Interviewer: The surface this binder covers is built from a few strand residues and several loops, with greasy side chains, glycines and a handful of charges side by side. It belongs to a DUF11 domain-containing protein from Kitasatospora, and the binder is a 79-residue minibinder. Here are the starting sequences.

Target: MSLRSPVRPRSLLTGCAVLALGLAPLTAAPADAAASSDSHLRVVSLEPEPAPAGGETTVRAFVANEGPETTANPIKLTINFPRGSFAAEPFFPPFPTCFPGMGGHSVTCTFPAGLRPGRTATALIPAAVYENTPVGTVLTGGAVTVSSPDDPNPMNNGAPFSIVVS

Starting binder: MSKVEKLANKLLKQVAKFLPYYKGSEENLEYFKSFAYEAMKDYLEDNKNAGLSEKEREEFIKEFKKLVEDLVKNYKLKQ

A model of the two together, with the target as the first chain:
Amino acid sequence: MSLRSPVRPRSLLTGCAVLALGLAPLTAAPADAAASSDSHLRVVSLEPEPAPAGGETTVRAFVANEGPETTANPIKLTINFPRGSFAAEPFFPPFPTCFPGMGGHSVTCTFPAGLRPGRTATALIPAAVYENTPVGTVLTGGAVTVSSPDDPNPMNNGAPFSIVVS
Amino acid sequence: MSKVEKLANKLLKQVAKFLPYYKGSEENLEYFKSFAYEAMKDYLEDNKNAGLSEKEREEFIKEFKKLVEDLVKNYKLKQ
């Protein structure tokens, strides 16, 4: 049959609804892609201030939505600390939005969906430098990365940083 | 206190700040221990660590693990 309603399309227009609700052309086929947006994310990390051995400095990390759409999924921003350093407190945003990875080698912050074009989400996470690190050491290998279903392309999804020991 | 004990206690102090994140169950507290032991392994691998001999590194590991177990045990008693 019946075609879709032979006569009063108005009531039924879109294919399928009346058609049983596991209903055939329910757009149940879409997966994560249907929940995604077209949001280009860019991460920026400012170089932390130098820190003494046994001291701390704050990693300042930002993710910007360059658009054109508002994010439809959460953004996971991860700070990976340079070797010779590890996560310290307090986190901004606070736990549980930001949570330390195993061993304190990283911190992941989950920002909710709804980051509008031109807007930025911010994480401020202290890094502690191991004691007995010589003055002048440059701790390398730090990076801030971001992931979201809204921006599966990894371009601009990482920013390296280092910590100078003072 | 020995050099090894001083260093182990300093690392414990940093790690202990995260203990409250794992409250609420025995399983979560076991995850805290794993977190702490991974931090210890990274510390020993990534740092010249006060020039510890191999014997002192073994003593550090033993001491730090004891401190973590005691920390978790005491935390449970307060709950």
């Amino acid at each position: 049959m019946s075609l879709r309603s032979p006569v009063r399309p108005r009531s039924l227009l879109t294919g399928c609804a009346v058609l049983a609700l596991g209903l055939a052309p329910l757009t149940a086929a879409p997966a994560d892609a249907a929940a995604s947006s077209d949001s280009h994310l860019r991460v920026v990390s400012l170089e932390p201030e130098p820190a003494p051995a046994g001291g701390e400095t704050t990693v300042r990390a930002f993710v910007a939505n360059e658009g054109p759409e508002t994010t439809a999924n959460p953004i996971k921003l991860t700070i990976n600390f340079p070797r010779g350093s590890f996560a310290a407190e307090p986190f901004f945003p606070p736990f549980p939005t930001c949570f330390p990875g195993m061993g304190g080698h990283s911190v992941t912050c989950t920002f909710p969906a709804g980051l509008r074009p031109g807007r930025t989400a911010t994480a401020l996470i202290p890094a502690a430098v191991y004691e007995n690190t010589p003055v002048g050491t440059v701790l390398t290998g730090g990076a801030v990365t971001v992931s979201s279903p809204d921006d599966p392309n990894p371009m601009n999804n990482g920013a390296p940083f280092s910590i100078v020991v003072s | 206190m020995s050099k090894v004990e001083k260093l182990a206690n300093k690392l414990l102090k940093q790690v202990a700040k995260f203990l409250p994140y794992y409250k609420g169950s025995e399983e979560n507290l076991e995850y805290f221990k794993s977190f702490a032991y991974e931090a210890m392994k990274d510390y020993l691998e990534d740092n010249k660590n006060a020039g510890l001999s191999e014997k002192e590194r073994e003593e550090f590991i033993k001491e730090f693990k004891k401190l973590v177990e005691d920390l978790v045990k005491n935390y449970k008693l307060k709950q």

How do the two meet, and how far can we trust the picture?

Designer: Helix 1 of the binder lays Phe18 and Tyr21 over the target's Ala87, Glu89, Phe91 and Pro100, while Lys10 pairs with the target's Glu131. Helix 2 sets Phe35 against Pro100 and the Met102 to Gly104 loop, and Asp46 pairs with the target's Arg83. All of this is modelled: the complexes are predicted structures, and each verdict on binding comes from scoring those predicted interfaces, not from an experiment.

Interviewer: The first candidate carries Y22S, in helix 1. How does it fare?

Designer: It is predicted to be severely damaging, so Tyr22 stays. That tyrosine only grazes the target's Phe99 and Pro100, yet with serine the model no longer places the binder with confidence. Serine is small and polar, so the likely loss is aromatic bulk beside a greasy spot.

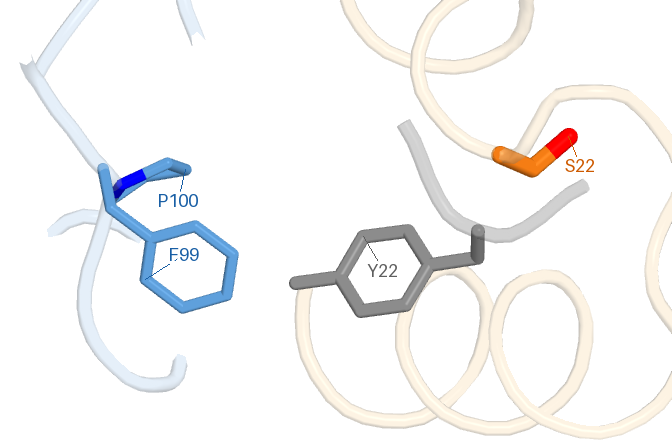
Y22S near the target's Phe99 and Pro100, with the old side chain in gray, the new one in orange and the target's residues in blue. Each close-up shows one of several predicted models, with close polar atoms joined by dashes; a bond that most other predictions lack is treated as absent in the text.

Interviewer: Next is Y43F, in helix 2.

Designer: This one ranks far lower than the running best and is dropped. Tyr43 rests against the target's Tyr130, and the phenylalanine version has no dependable predicted placement. The mutation removes only a hydroxyl, so that polar group probably matters, though the contacts don't show how.

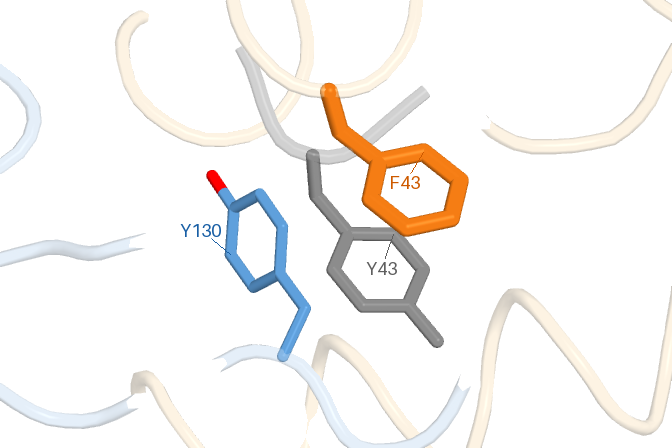
Y43F beside the target's Tyr130.

Interviewer: Then Q14H, in helix 1.

Designer: Q14H comes out ahead in the prediction and becomes part of the running best. Both side chains lie against the target's Phe86, so the contact list doesn't separate them. One plausible reason is that histidine offers an aromatic ring to another aromatic ring while staying polar.

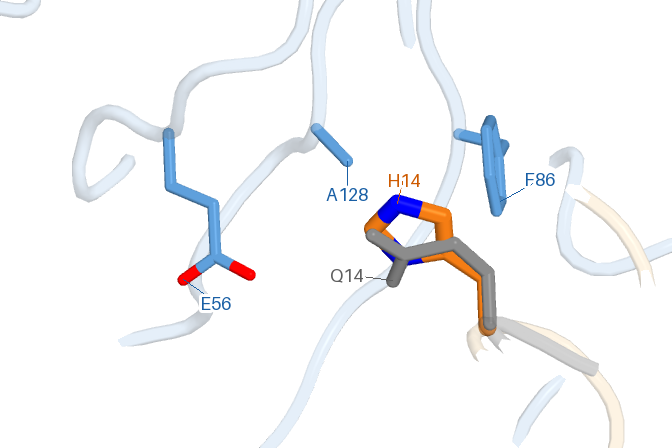
Q14H with the target's Glu56, Phe86 and Ala128.

Interviewer: What about Y31R, at the helix 2 end nearer the target's N-terminal stretch?

Designer: Arginine here is predicted to be strongly damaging, and Tyr31 is kept. The tyrosine packs against the target's Pro6, away from the main patch; with arginine, confidence in the whole pose is gone. Trading an aromatic face for a charge probably suits a proline poorly.

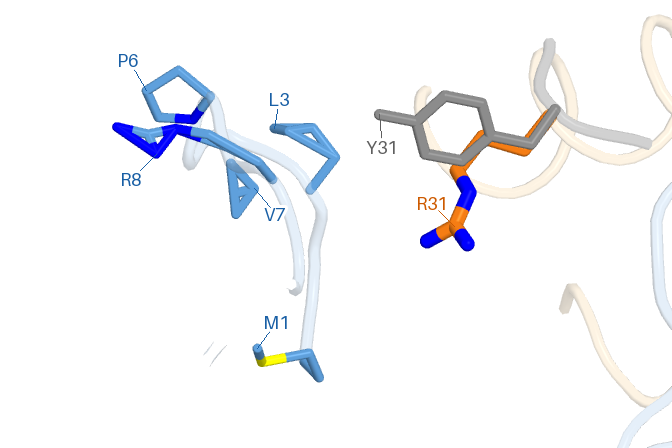
Y31R with the target's Met1, Leu3, Pro6, Val7 and Arg8.

Interviewer: K48P falls in the loop after helix 2. What does the prediction say?

Designer: It ranks far higher, and the running best now carries Pro48. Neither lysine nor proline holds a steady contact with the target, so any benefit is indirect. Nearby, the backbone of Tyr43 gains a hydrogen bond to the target's Tyr130, and Asn49 settles on Asn132 and Pro134. In exchange, Asp46 gives up its hydrogen bond to the backbone of Gly84 and its packing on Tyr130. Proline is stiff, so it may hold the loop in a helpful shape.

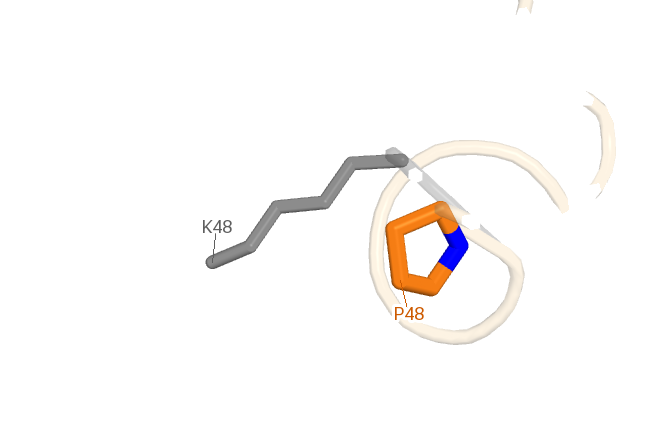
K48P, with no target residue close enough to be drawn.

Interviewer: The following candidate combines H14I, F18Y and E45L.

Designer: Together they are predicted to be highly damaging, and none is carried forward. In the running best, His14 packs on the target's Phe86 and Ala88 and its side chain bonds to the backbone of Ala87. Phe18 covers Ala88, Glu89, Phe91 and Pro100, while Glu45 just reaches Arg83. No reliable pose survives the triple change. Isoleucine cannot make histidine's hydrogen bond, which may contribute, but nothing here separates the three.

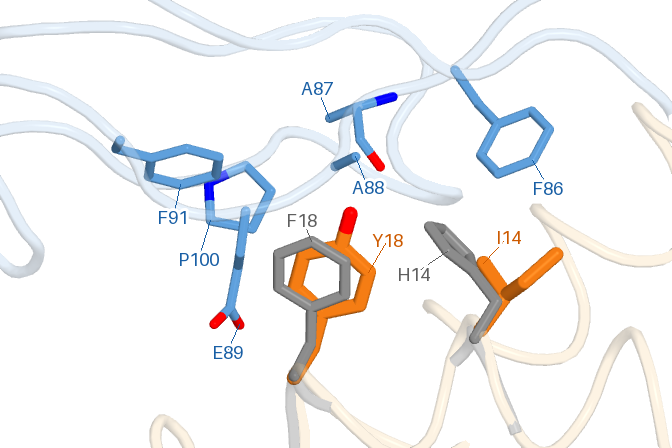
H14I and F18Y, from the candidate that also carries E45L, laid onto the earlier pose near the target's Phe86, Ala87, Ala88, Glu89, Phe91 and Pro100.

Interviewer: Another triple: K10R in helix 1, with D42N and D46E in helix 2.

Designer: The set is predicted to be advantageous, and all three mutations join the running best. Arg10 keeps the packing and salt bridge with the target's Glu131, and Asn42 keeps the same light touches as Asp42. Glu46 reaches Tyr130 as well as Arg83 and bonds through its side chain to the backbone of Gly84. Phe35 also picks up Gly101. Glutamate's extra length may help at 46, but the gain belongs to the set.

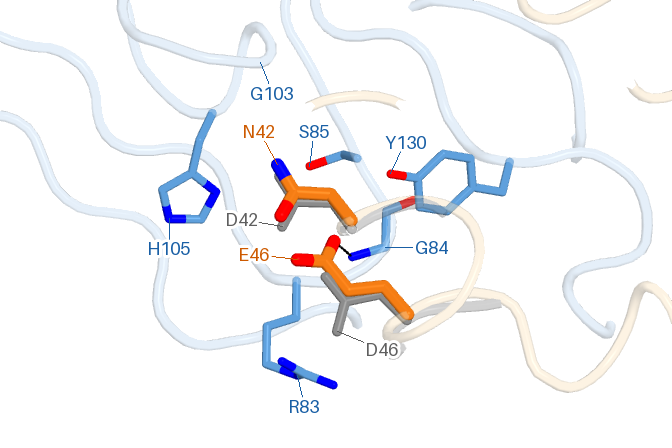
D46E and D42N with the target's Arg83, Gly84, Ser85, Gly103, His105 and Tyr130.

Interviewer: Now a single change in helix 1, Y21W.

Designer: Tryptophan ranks lower, so Tyr21 remains. Both rings pack on the target's Glu89, Phe91, Phe95 and Pro100, but the tyrosine also hydrogen-bonds to Glu89 and the tryptophan does not. Phe18 loses its contact with Ala87 too. Losing the hydroxyl is a reasonable explanation.

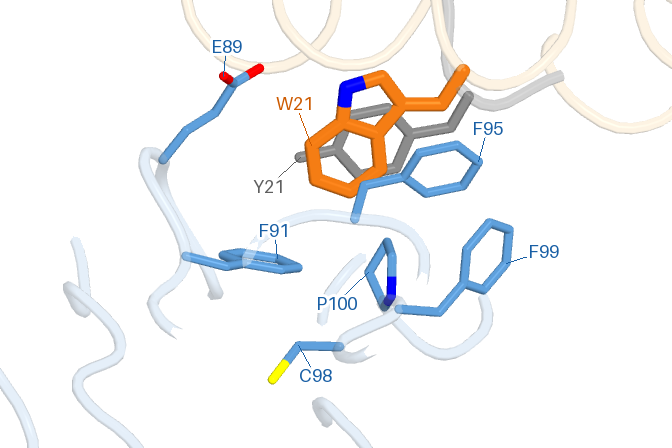
Y21W among the target's Glu89, Phe91, Phe95, Cys98, Phe99 and Pro100.

Interviewer: E46Q, N47M and N49V arrive together around the end of helix 2.

Designer: As a group they come out behind in the prediction and are set aside. Gln46 keeps every listed contact of Glu46, and Met47 adds the target's Asn132 to Tyr130. Val49, however, loses both Asn132 and Pro134. That loss may weigh most, since valine cannot offer asparagine's polar group, but the three are not tested apart.

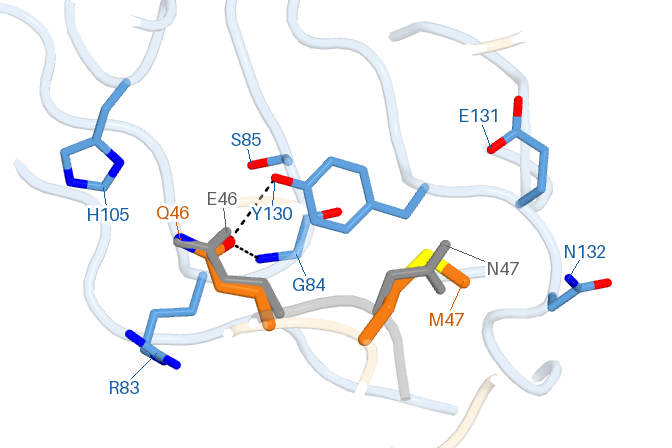
E46Q and N47M with the target's Arg83, Gly84, Ser85, His105, Tyr130, Glu131 and Asn132.

Interviewer: And S34E, in helix 2?

Designer: It is predicted to be tolerated, with essentially no change in rank, so Ser34 stays. Serine and glutamate both pack on the target's Met102. The spot seems to accept either a small polar side chain or a longer charged one.

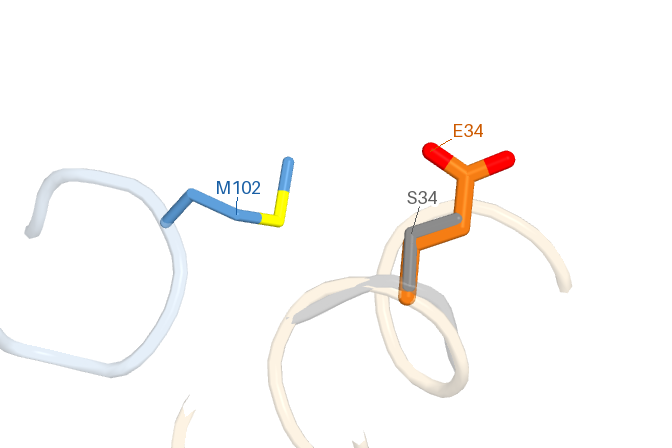
S34E beside the target's Met102.

Interviewer: S34E returns with K23A and N47S.

Designer: This combination ranks lower and is not kept. Ser47 still touches the target's Tyr130, and Glu46 gains a hydrogen bond to it. But the Tyr43 backbone bond to Tyr130 disappears, as do the contacts of Asn49 with Asn132 and Pro134. S34E alone is neutral, so suspicion shifts to K23A, N47S or the combination; Lys23 has no steady target contact to lose.

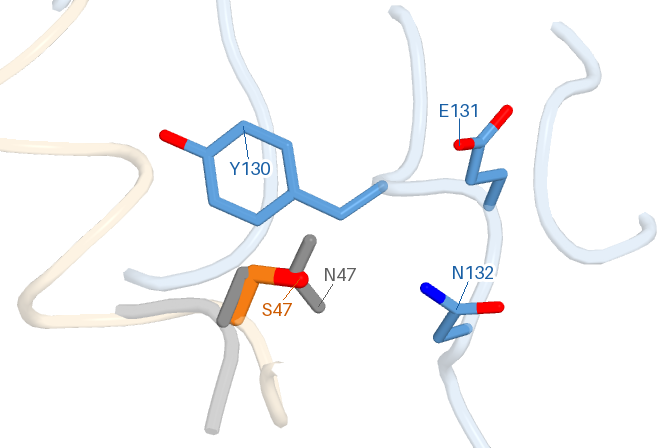
N47S, from the candidate that also carries K23A and S34E, with the target's Tyr130, Glu131 and Asn132.

Interviewer: M40A, again in helix 2?

Designer: The prediction barely moves, so this mutation is tolerated but not adopted. Neither methionine nor alanine has a steady contact with the target, which fits the flat result.

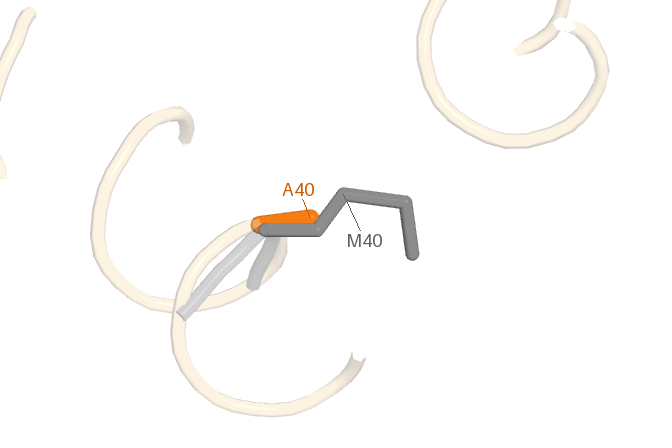
M40A, with no target residue close enough to be drawn.

Interviewer: E38F, N42V and Y43W form the next candidate.

Designer: They are predicted to be severely damaging as a set, and the running best is unchanged. Glu38 packs on the target's Met102 and Gly103, Asn42 brushes Gly103, His105 and Tyr130, and Tyr43 holds Tyr130. The new version has no trustworthy pose. All three swaps make the surface greasier, a possible cause, and Y43F already fares badly alone; still, the blame can't be divided.

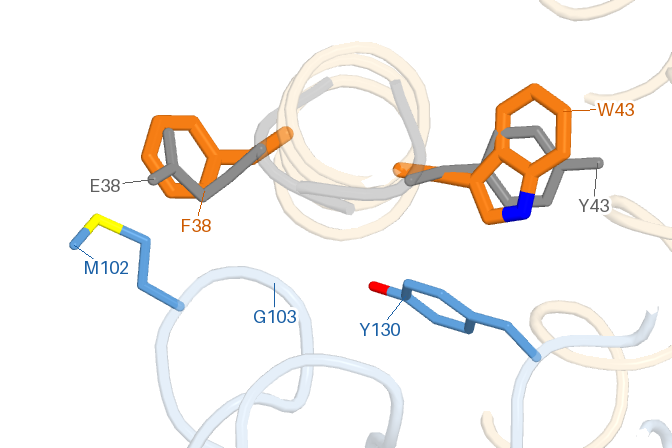
Y43W and E38F, from the candidate that also carries N42V, with the target's Met102, Gly103 and Tyr130.

Interviewer: Back to helix 1 for Y21E.

Designer: Glutamate ranks far lower here, and Tyr21 is retained. The ring's packing on Phe91, Phe95 and Pro100 and its bond to Glu89 have no confident replacement. Putting a negative charge beside the target's own Glu89, in greasy surroundings, likely hurts.

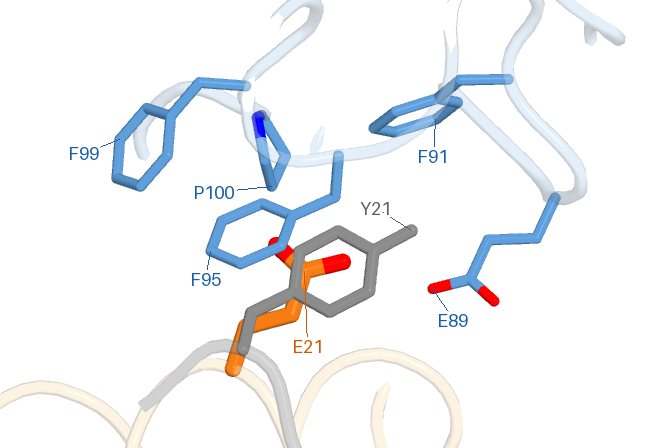
Y21E with the target's Glu89, Phe91, Phe95, Phe99 and Pro100.

Interviewer: And E45Q, in helix 2?

Designer: No real difference is predicted, so Glu45 stays. Either side chain only skims the target's Arg83, so the charge appears to matter little at this position.

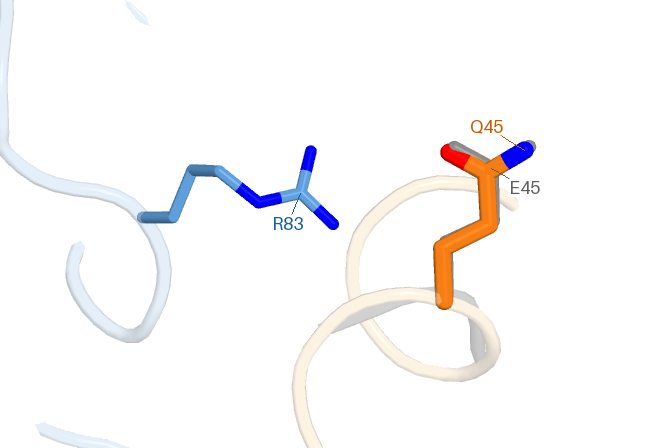
E45Q near the target's Arg83.

Interviewer: Where does that leave the design?

Designer: The overall best is the candidate from the K10R, D42N and D46E step, which also carries Q14H and K48P. It is predicted to rank far above the start, with a confident modelled interface.

Final binder: MSKVEKLANRLLKHVAKFLPYYKGSEENLEYFKSFAYEAMKNYLEENPNAGLSEKEREEFIKEFKKLVEDLVKNYKLKQ

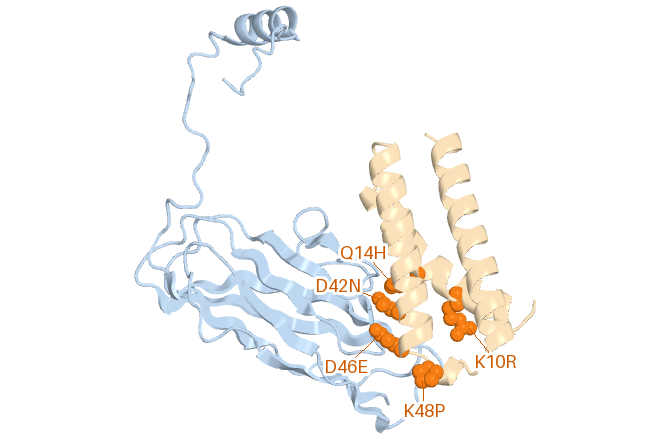
The whole final complex, with the target in pale blue, the binder in pale orange and the side chains that differ from the start as orange spheres.

Interviewer: So what does this target want from a binder?

Designer: The predictions favor aromatic side chains over the greasy patch: tyrosine at 21, where both tryptophan and glutamate fall behind, and tyrosine at 22 rather than serine. Phe18 and Phe35 cover much of the same surface, though Phe18 is tested only within a group and Phe35 not at all. Tyrosine also suits 43, facing the target's Tyr130, and 31, near Pro6. At 14, histidine is favored over glutamine.

Around the edge, charge should complement charge: a positive residue at 10 for the target's Glu131, and an acidic one at 46 near Arg83, where glutamate arrives as part of a favorable set. Proline at 48 is favored despite touching nothing, and Asn49 looks worth keeping, though its evidence comes from combinations. Positions 34, 40 and 45 tolerate the single swaps tried. What to avoid is stripping a tyrosine of its ring or its hydroxyl where it meets the target, or placing a negative charge at 21, beside Glu89.